# Antibody variants against a Sulfurovum DUF4911 protein

A methionine on a helix, with leucine, isoleucine and basic residues nearby, marks this site on the target, a DUF4911 domain-containing protein from Sulfurovum. The binder is an antibody Fv. All structures and binding effects here are model predictions, so experiments might tell a different story.

Target sequence: MPLLKEGNTDYLVIEYKGEEYQRFIALMKHLFQTTGIAAYSIYQGRDKERIQVFIQVDRMPLSEAQKRLSMITEKLKSRLPKRWKTLPSTSLPEAYNIVTLPYQKL

Starting design: VH: QVQLVQSGAEVKKPGASVKVSCKASGYTFADHAMHWVRQAPGQGLEWMGYILPEFGLLKYNEKFKGKATMTSDTSASTAYMELSSLRSDDTAVYYCARYNFEEGKASVYWGQGTTVTVSS VL: DIVMTQSPSTLSASVGDRVTITCKASQSVDDDLAWYQQKPGKAPKLLISDATTLKSGVPSRFSGSGSGTEFTLTISSLQPDDFATYFCQQLENYPWTFGQGTKLEIK

Modelled complex:
């Protein structure tokens, strides 16, 4: 599923894969609950260690999305080994800013 | 304790602008979204959007894009909402609100409301 | 936008009555639904979060039930302080939307 439409996204995405996936879920839920934003989704893949977090945002350019994702994931760096990636990313060509279809909503 | 104190009532003519403030205390201002909700006289509530300074996030209800502009001043622990090109149907009470969704401790803290009256 | 429809719009009741207010969503909101009480000239007050979770300090005569598209707020024995307007709000998807309200009046 491509995230970019003419260089803009309606979603911020954080993908995690690792054995600490339950702690990642708990940290993300806590962050959203305490900051007071809703309209996010957390999905678990067929591989139970694969987690996707989607945050609905007002349409923004890739560069702005990456800034926001960097600010959000800064909260994770001191609490988990870096087993996560963010989308969209300026390090990928537009056609490669693709999200695996969600499997099971948590 | 969490407290939200809004600026006072405003009476405006059509075409003018108004900027409503919401001063927060009792928590770390930048770490929590500030939501704006309006209530026209004798009507229900309409969610207008939020600003979350920690991550630089803004989300508007599409209905209010171009009408409302949300900003904040973290050093003053104050959120702002500016309404432009006022019309009579912008007459409402405008609330700021802070939501907390922690399980077992869910809460919503509301400002006292700011009445904006737009009349010729 | 998810439309939240409350019924009834106005409800007349006496102290001691059991009252029920319904909220219907135009699509599933899972359990992301809140109930509020509002008195004239005041901001709303949260009663119920996540469809069924009673907020600390809210009297136990208030309860919420439902999930998906249909939700119910129940007051088991109405007290004088309960005469107010009640709103539901879905928080599943942006824009967040409220029901139109139910005015609970003394009979």
């Amino acid at each position: 599923m491509p995230l970019l439409k003419e260089g803009n996204t309606d979603y911020l995405v954080i993908e995690y894969k690792g054995e600490e996936y339950q702690r990642f879920i708990a940290l993300m839920k806590h962050l959203f609950q305490t900051t007071g934003i809703a309209a996010y989704s957390i999905y678990q893949g067929r591989d139970k260690e694969r987690i996707q977090v989607f945050i609905q945002v007002d349409r923004m350019p890739l560069s702005e999305a990456q800034k926001r994702l960097s600010m959000i994931t800064e909260k994770l760096k001191s609490r988990l080994p870096k087993r996560w990636k963010t989308l969209p990313s300026t390090s990928l060509p537009e056609a490669y800013n693709i999200v695996t279809l969600p499997y099971q909503k948590l | 304790q969490v407290q939200l104190v809004q600026s006072g009532a405003e009476v405006k003519k059509p075409g003018a602008s108004v900027k409503v403030s919401c001063k927060a205390s009792g928590y770390t201002f930048a770490d929590h979204a500030m939501h704006w909700v309006r209530q026209a006289p004798g009507q229900g509530l309409e969610w207008m959007g939020y600003i979350l300074p920690e991550f630089g996030l803004l989300k508007y209800n599409e209905k209010f894009k171009g009408k409302a502009t949300m900003t904040s001043d973290t050093s003053a622990s104050t959120a702002y909402m500016e309404l432009s090109s006022l019309r009579s149907d912008d007459t409402a009470v405008y609330y700021c609100a802070r939501y907390n969704f922690e399980e077992g401790k869910a809460s919503v803290y509301w400002g006292q409301g700011t009445t904006v009256t737009v009349s010729s | 936008d998810i439309v939240m429809t409350q019924s009834p719009s106005t409800l007349s009741a006496s102290v001691g009555d059991r009252v029920t207010i319904t909220c219907k969503a135009s699509q599933s909101v899972d359990d992301d639904l809140a109930w509020y009480q509002q008195k004239p000239g005041k901001a709303p007050k949260l009663l119920i979060s996540d469809a069924t979770t009673l907020k600390s300090g809210v009297p136990s005569r208030f309860s919420g039930s439902g999930s998906g598209t249909e939700f119910t707020l129940t007051i088991s024995s109405l007290q004088p302080d309960d005469f107010a307007t009640y709103f539901c709000q879905q928080l599943e998807n942006y824009p967040w939307t409220f029901g139109q309200g139910t005015k609970l009046e003394i009979k």

Numbering is sequential along each chain. Each trial makes replacements in the template, the best design so far, and is compared with it.

## Trial 1: heavy-chain E to P at position 103

What does proline do in CDR-H3?

Prediction: E to P is favored by the calculation and enters the template. Glutamate only grazes target Q33, whereas proline rests against it. The ring may also steady the loop.

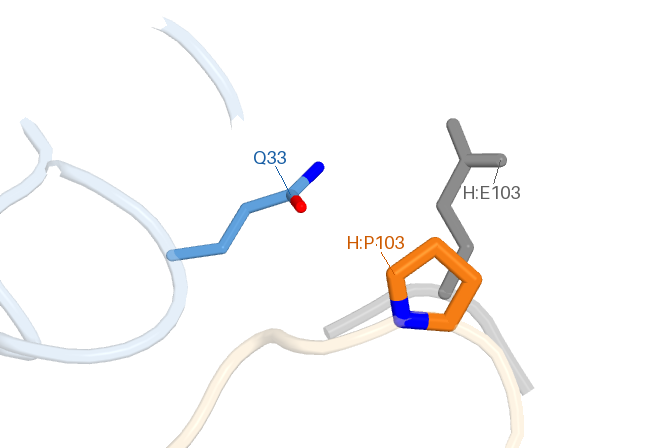
Heavy-chain E to P at position 103 beside target Q33, with the old side chain gray, the new one orange and target residues blue. These views use one predicted model apiece and draw its polar contacts as dashes; a bond that most other predictions lack is treated as absent in the text.

## Trial 2: heavy-chain L to D at position 52

How does an acid fare here in CDR-H2?

Prediction: L to D brings a large predicted loss. Leucine lies against target T35 and I37, while the variant cannot be placed reliably. Burying a charge against this mostly nonpolar surface is probably costly.

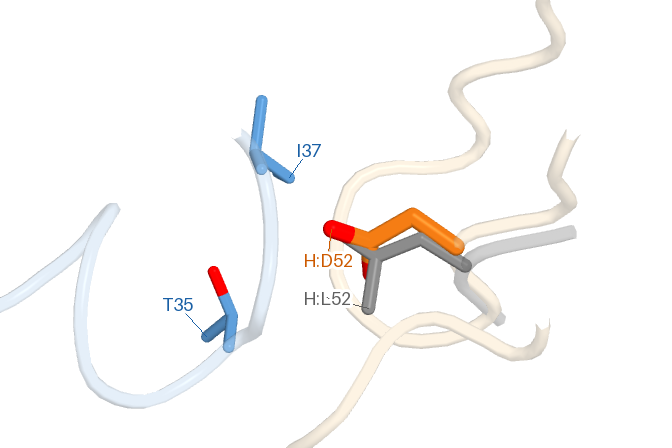
Heavy-chain L to D at position 52, with target T35 and I37.

## Trial 3: heavy-chain F to V at position 55, light-chain E to Y at position 92

What follows from valine in CDR-H2 and tyrosine in CDR-L3?

Prediction: The modelled interaction gets much weaker. Phenylalanine spans target L31, M71, I72 and K75; valine reaches only R68 and I72. Tyrosine gives up glutamate's salt bridge to target K105. Either replacement could be responsible.

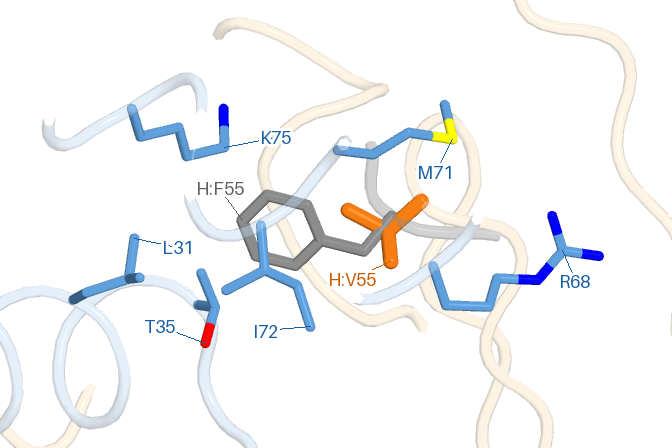
Heavy-chain F to V at position 55, with target L31, T35, R68, M71, I72 and K75.

## Trial 4: heavy-chain F to Y at position 55

Does a hydroxyl on this ring matter?

Prediction: F to Y comes out about level, and the template keeps phenylalanine. Both rings contact target L31, M71, I72 and K75, suggesting that the hydroxyl fits but adds little.

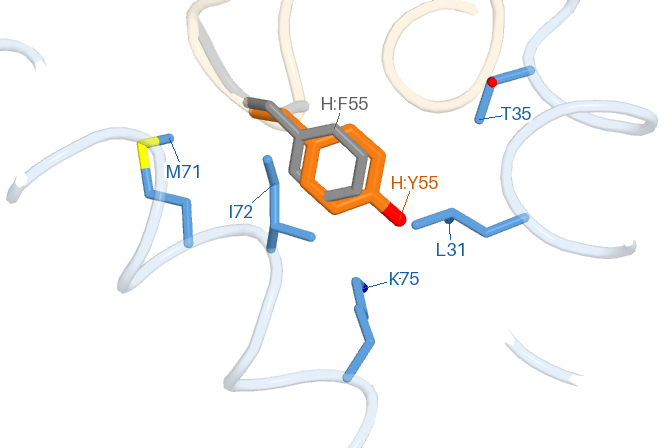
Heavy-chain F to Y at position 55, with target L31, T35, M71, I72 and K75.

## Trial 5: heavy-chain F to R at position 55, L to Y at position 57

How do arginine and tyrosine fare together in CDR-H2?

Prediction: The pair is strongly disfavored by the calculation. In the template, phenylalanine covers the patch around target M71, and leucine leans on target R68. The variant has no dependable pose. Arginine may be repelled by target R68 and K75, though its effect is not isolated.

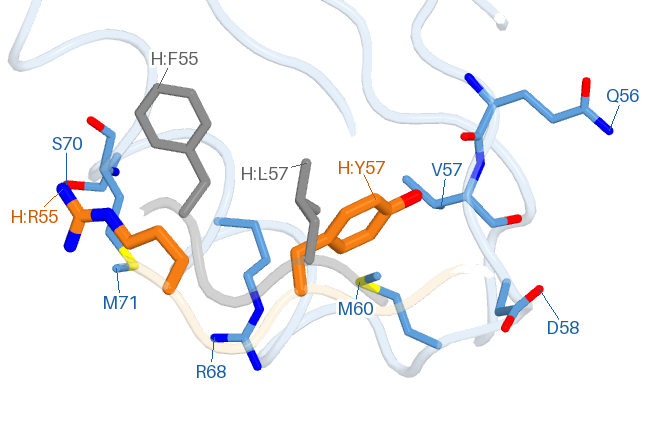
Heavy-chain F to R at position 55 and L to Y at position 57, laid onto the template's pose, with target Q56, V57, D58, M60, R68, S70 and M71.

## Trial 6: heavy-chain H to Y at position 32

What does a larger ring do in CDR-H1?

Prediction: H to Y comes out behind. Histidine hydrogen-bonds to the backbone of target T34, while tyrosine simply rests against that residue. Packing seems a poor substitute for the bond.

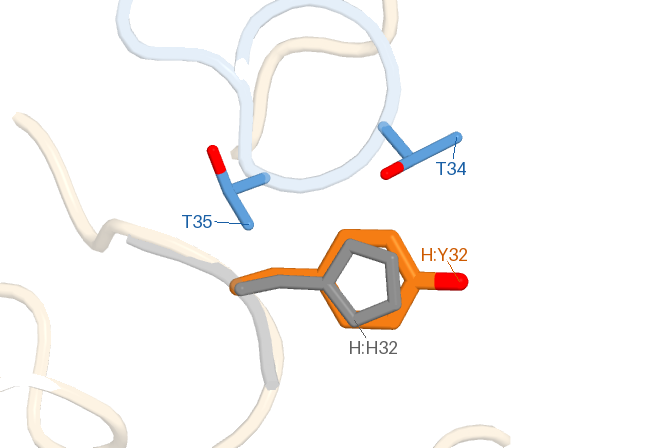
Heavy-chain H to Y at position 32, with target T34 and T35.

## Trial 7: light-chain Y to H at position 94

What does a smaller ring do in CDR-L3?

Prediction: Y to H gives a predicted gain and is carried forward. Histidine loses tyrosine's hydrogen bond to the target A38 backbone, keeps contact with A39 and meets Q56. Heavy-chain W47 and Y50 now touch target A38, and heavy-chain L57 reaches target I37, although heavy-chain E54 and F101 lose packing. The smaller ring may let the target loop settle closer.

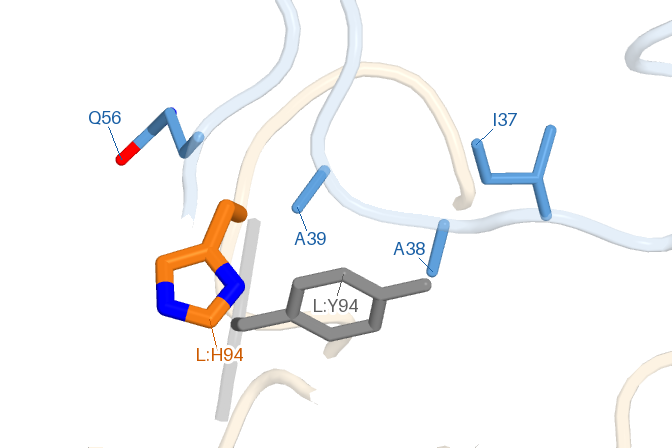
Light-chain Y to H at position 94, with target I37, A38, A39 and Q56.

## Trial 8: heavy-chain L to R at position 52, F to Y at position 55

What happens with arginine and tyrosine at these CDR-H2 positions?

Prediction: The pair falls far behind in the prediction. The template's leucine skims target T35 and I37, and its phenylalanine covers the M71 patch; no reliable pose emerges for the variant. Tyrosine alone is neutral in trial 4, so arginine's bulk and charge are the likelier cause.

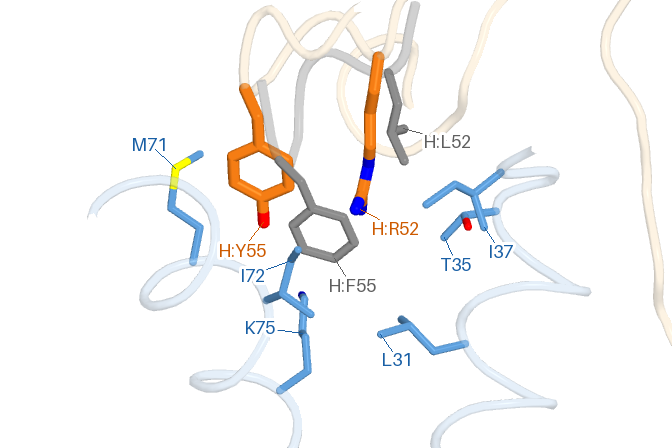
Heavy-chain L to R at position 52 and F to Y at position 55, laid onto the template's pose, with target L31, T35, I37, M71, I72 and K75.

## Trial 9: heavy-chain Y to V at position 50, F to L at position 101

What if valine and leucine replace rings in CDR-H2 and CDR-H3?

Prediction: Together they cause a large predicted loss. Tyrosine contacts target I37 and A38 and hydrogen-bonds to the A38 backbone; valine makes no lasting contact. Leucine keeps phenylalanine's backbone bond to target Q33 and adds packing against Q33 and G36. This points toward position 50 without isolating it.

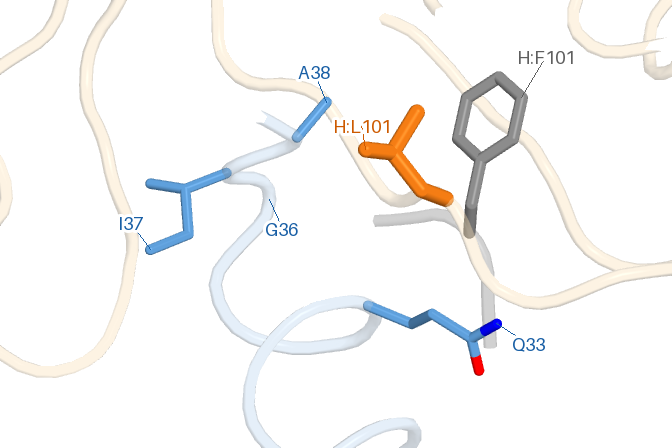
Heavy-chain F to L at position 101, with target Q33, G36, I37 and A38.

## Trial 10: heavy-chain E to Q at position 102

Does this CDR-H3 charge matter?

Prediction: With E to Q, the modelled interaction gets weaker. Glutamate touches target H30 and T34, glutamine only T34. No salt bridge is lost, so the contacts leave the role of charge unclear.

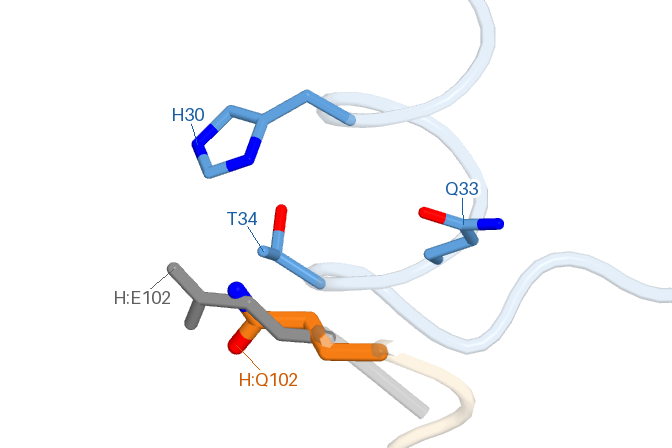
Heavy-chain E to Q at position 102, with target H30, Q33 and T34.

## Trial 11: heavy-chain F to L at position 55

Does this CDR-H2 position need a ring?

Prediction: F to L makes little computed difference, and phenylalanine stays. Leucine misses target L31 but retains M71, I72 and K75, so hydrophobic reach seems to matter more than aromaticity.

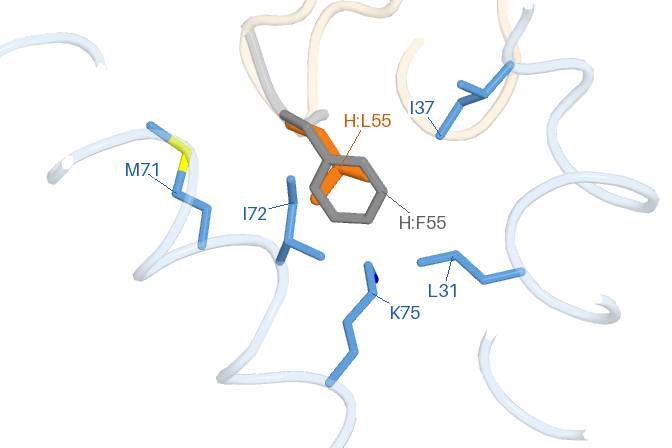
Heavy-chain F to L at position 55, with target L31, I37, M71, I72 and K75.

## Trial 12: heavy-chain G to M at position 56, Y to H at position 99

What follows from methionine in CDR-H2 and histidine in CDR-H3?

Prediction: The pair comes out ahead, and both join the template. Methionine keeps glycine's backbone hydrogen bond to target R68 and adds packing against K67, R68 and M71. Its flexible, nonpolar side chain plausibly suits the carbon stems of lysine and arginine. Histidine, like tyrosine, only brushes target T35 and G36, while heavy-chain F101 regains packing against target Q33 and G36. Either replacement may contribute.

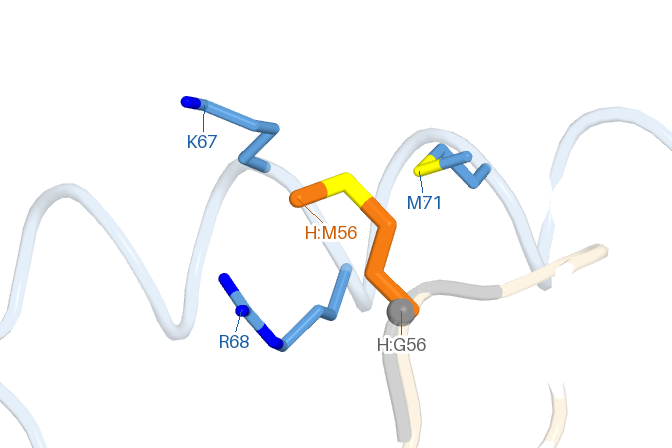
Heavy-chain G to M at position 56, with target K67, R68 and M71.

## Trial 13: heavy-chain F to L at position 55

Does leucine behave differently beside the new methionine?

Prediction: F to L is again about even, leaving the template unchanged. Leucine gives up target L31 but holds M71, I72 and K75, which appears sufficient.

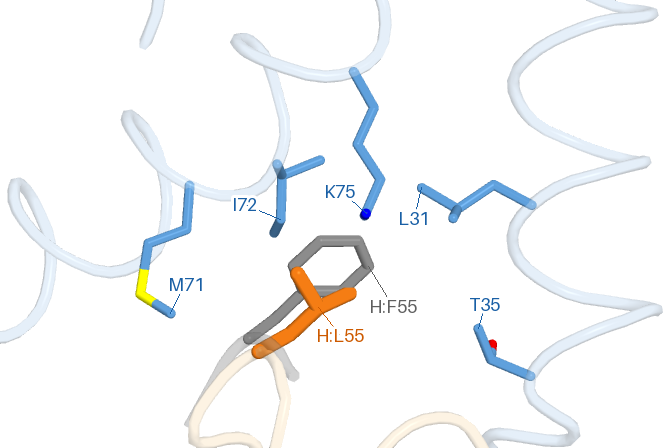
Heavy-chain F to L at position 55, with target L31, T35, M71, I72 and K75.

## Trial 14: heavy-chain M to G at position 56, E to L at position 102

What if glycine returns to CDR-H2 while leucine enters CDR-H3?

Prediction: The calculation heavily disfavors the pair. Glycine retains the backbone bond to target R68 but loses methionine's packing against K67, R68 and M71. Leucine touches target T34 as glutamate does. Lost packing probably hurts, but trial 10 suggests that removing glutamate also has a cost.

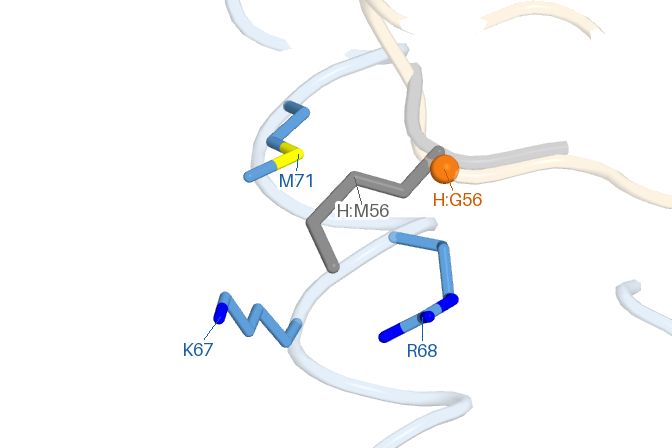
Heavy-chain M to G at position 56, with target K67, R68 and M71.

## Trial 15: heavy-chain F to S at position 55

How does a small polar residue fare here?

Prediction: F to S makes the modelled interaction far weaker. Packing against target L31, M71, I72 and K75 gives way to a backbone hydrogen bond to R68. Serine is probably too short and polar to cover the patch.

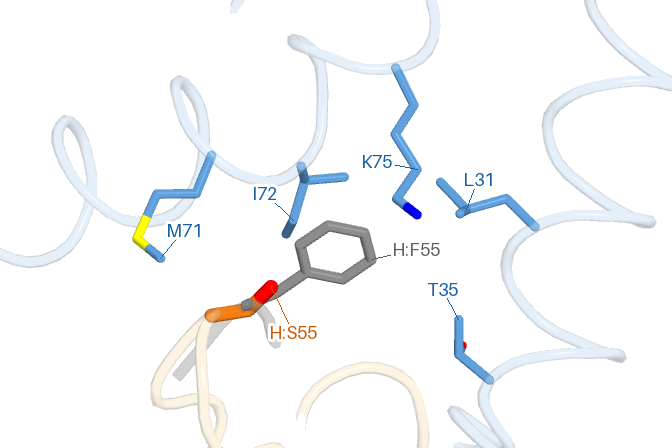
Heavy-chain F to S at position 55, with target L31, T35, M71, I72 and K75.

## Trial 16: heavy-chain L to F at position 58

What does more bulk do further along CDR-H2?

Prediction: L to F roughly ties with the template and is not kept. Phenylalanine rests against target D58, which leucine hardly reaches, but heavy-chain Y60 loses its backbone bond to that residue. The changes may cancel.

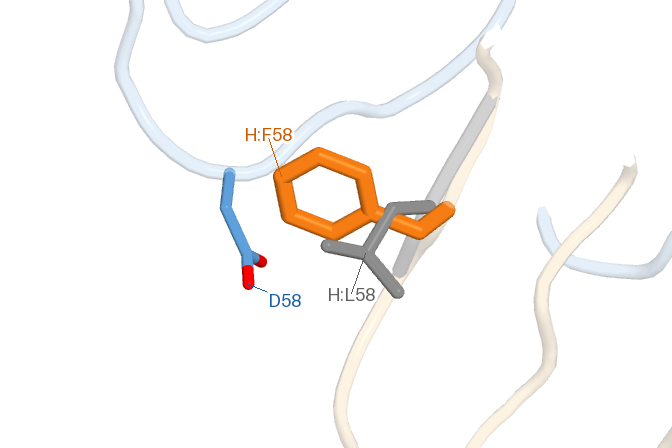
Heavy-chain L to F at position 58, with target D58.

## Trial 17: heavy-chain D to G at position 31, H to P at position 35

How do glycine and proline fare in CDR-H1?

Prediction: The pair produces a large predicted loss. Position 31 only grazes target T35 in either form. Proline loses histidine's hydrogen bond to the target G36 backbone, and nearby packing against I37 and A38 thins. Proline may distort the local structure, though neither replacement is tested alone.

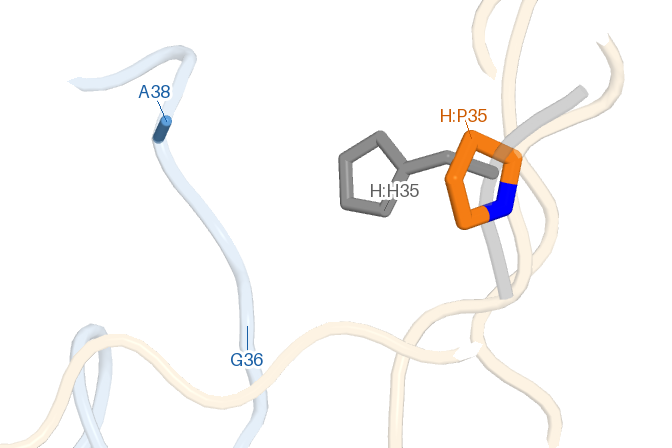
Heavy-chain H to P at position 35, with target G36 and A38.

## The final design

The best design is that of trial 12, far ahead of the start in the prediction and with a confidently modelled interface. It carries heavy-chain M56, H99 and P103 and light-chain H94.

Final design: VH: QVQLVQSGAEVKKPGASVKVSCKASGYTFADHAMHWVRQAPGQGLEWMGYILPEFMLLKYNEKFKGKATMTSDTSASTAYMELSSLRSDDTAVYYCARHNFEPGKASVYWGQGTTVTVSS VL: DIVMTQSPSTLSASVGDRVTITCKASQSVDDDLAWYQQKPGKAPKLLISDATTLKSGVPSRFSGSGSGTEFTLTISSLQPDDFATYFCQQLENHPWTFGQGTKLEIK

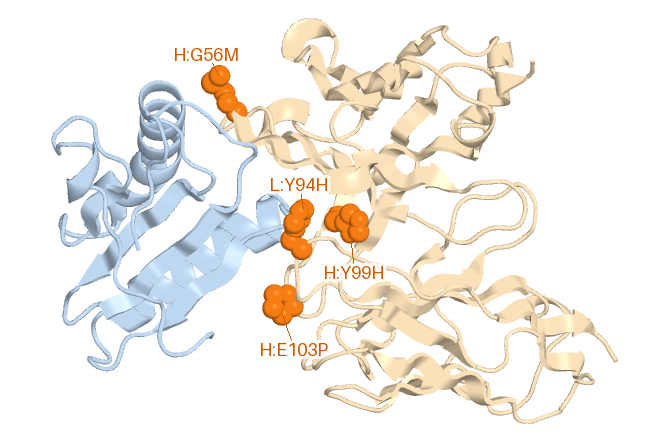
The final complex, with the target pale blue, the binder pale orange and side chains that differ from the start as orange spheres.

## What this target wants from a binder

Against the target's L31, M71 and I72 patch, the predictions favor a sizeable hydrophobic residue at heavy-chain position 55, where F, Y and L fare alike. Beside it they favor heavy-chain M56, though it is only tested alongside other replacements.

Along target Q33 to A39, the favored design bonds to the backbone through heavy-chain H32, A33, H35 and F101. Packing comes from heavy-chain Y50, L52, E102 and P103 and light-chain H94 and W96. Complementary charges complete the interface: heavy-chain E54 meets target K75, heavy-chain K59 and K65 meet target D58, and light-chain E92 meets target K105.

In the heavy chain, the predictions favor avoiding charge at position 52, small or charged residues at 55, tyrosine at 32 and loss of glutamate at 102. Valine at 50 and proline at 35 also look risky, though the evidence for these, as for valine at 55 and both arginines, comes from paired replacements.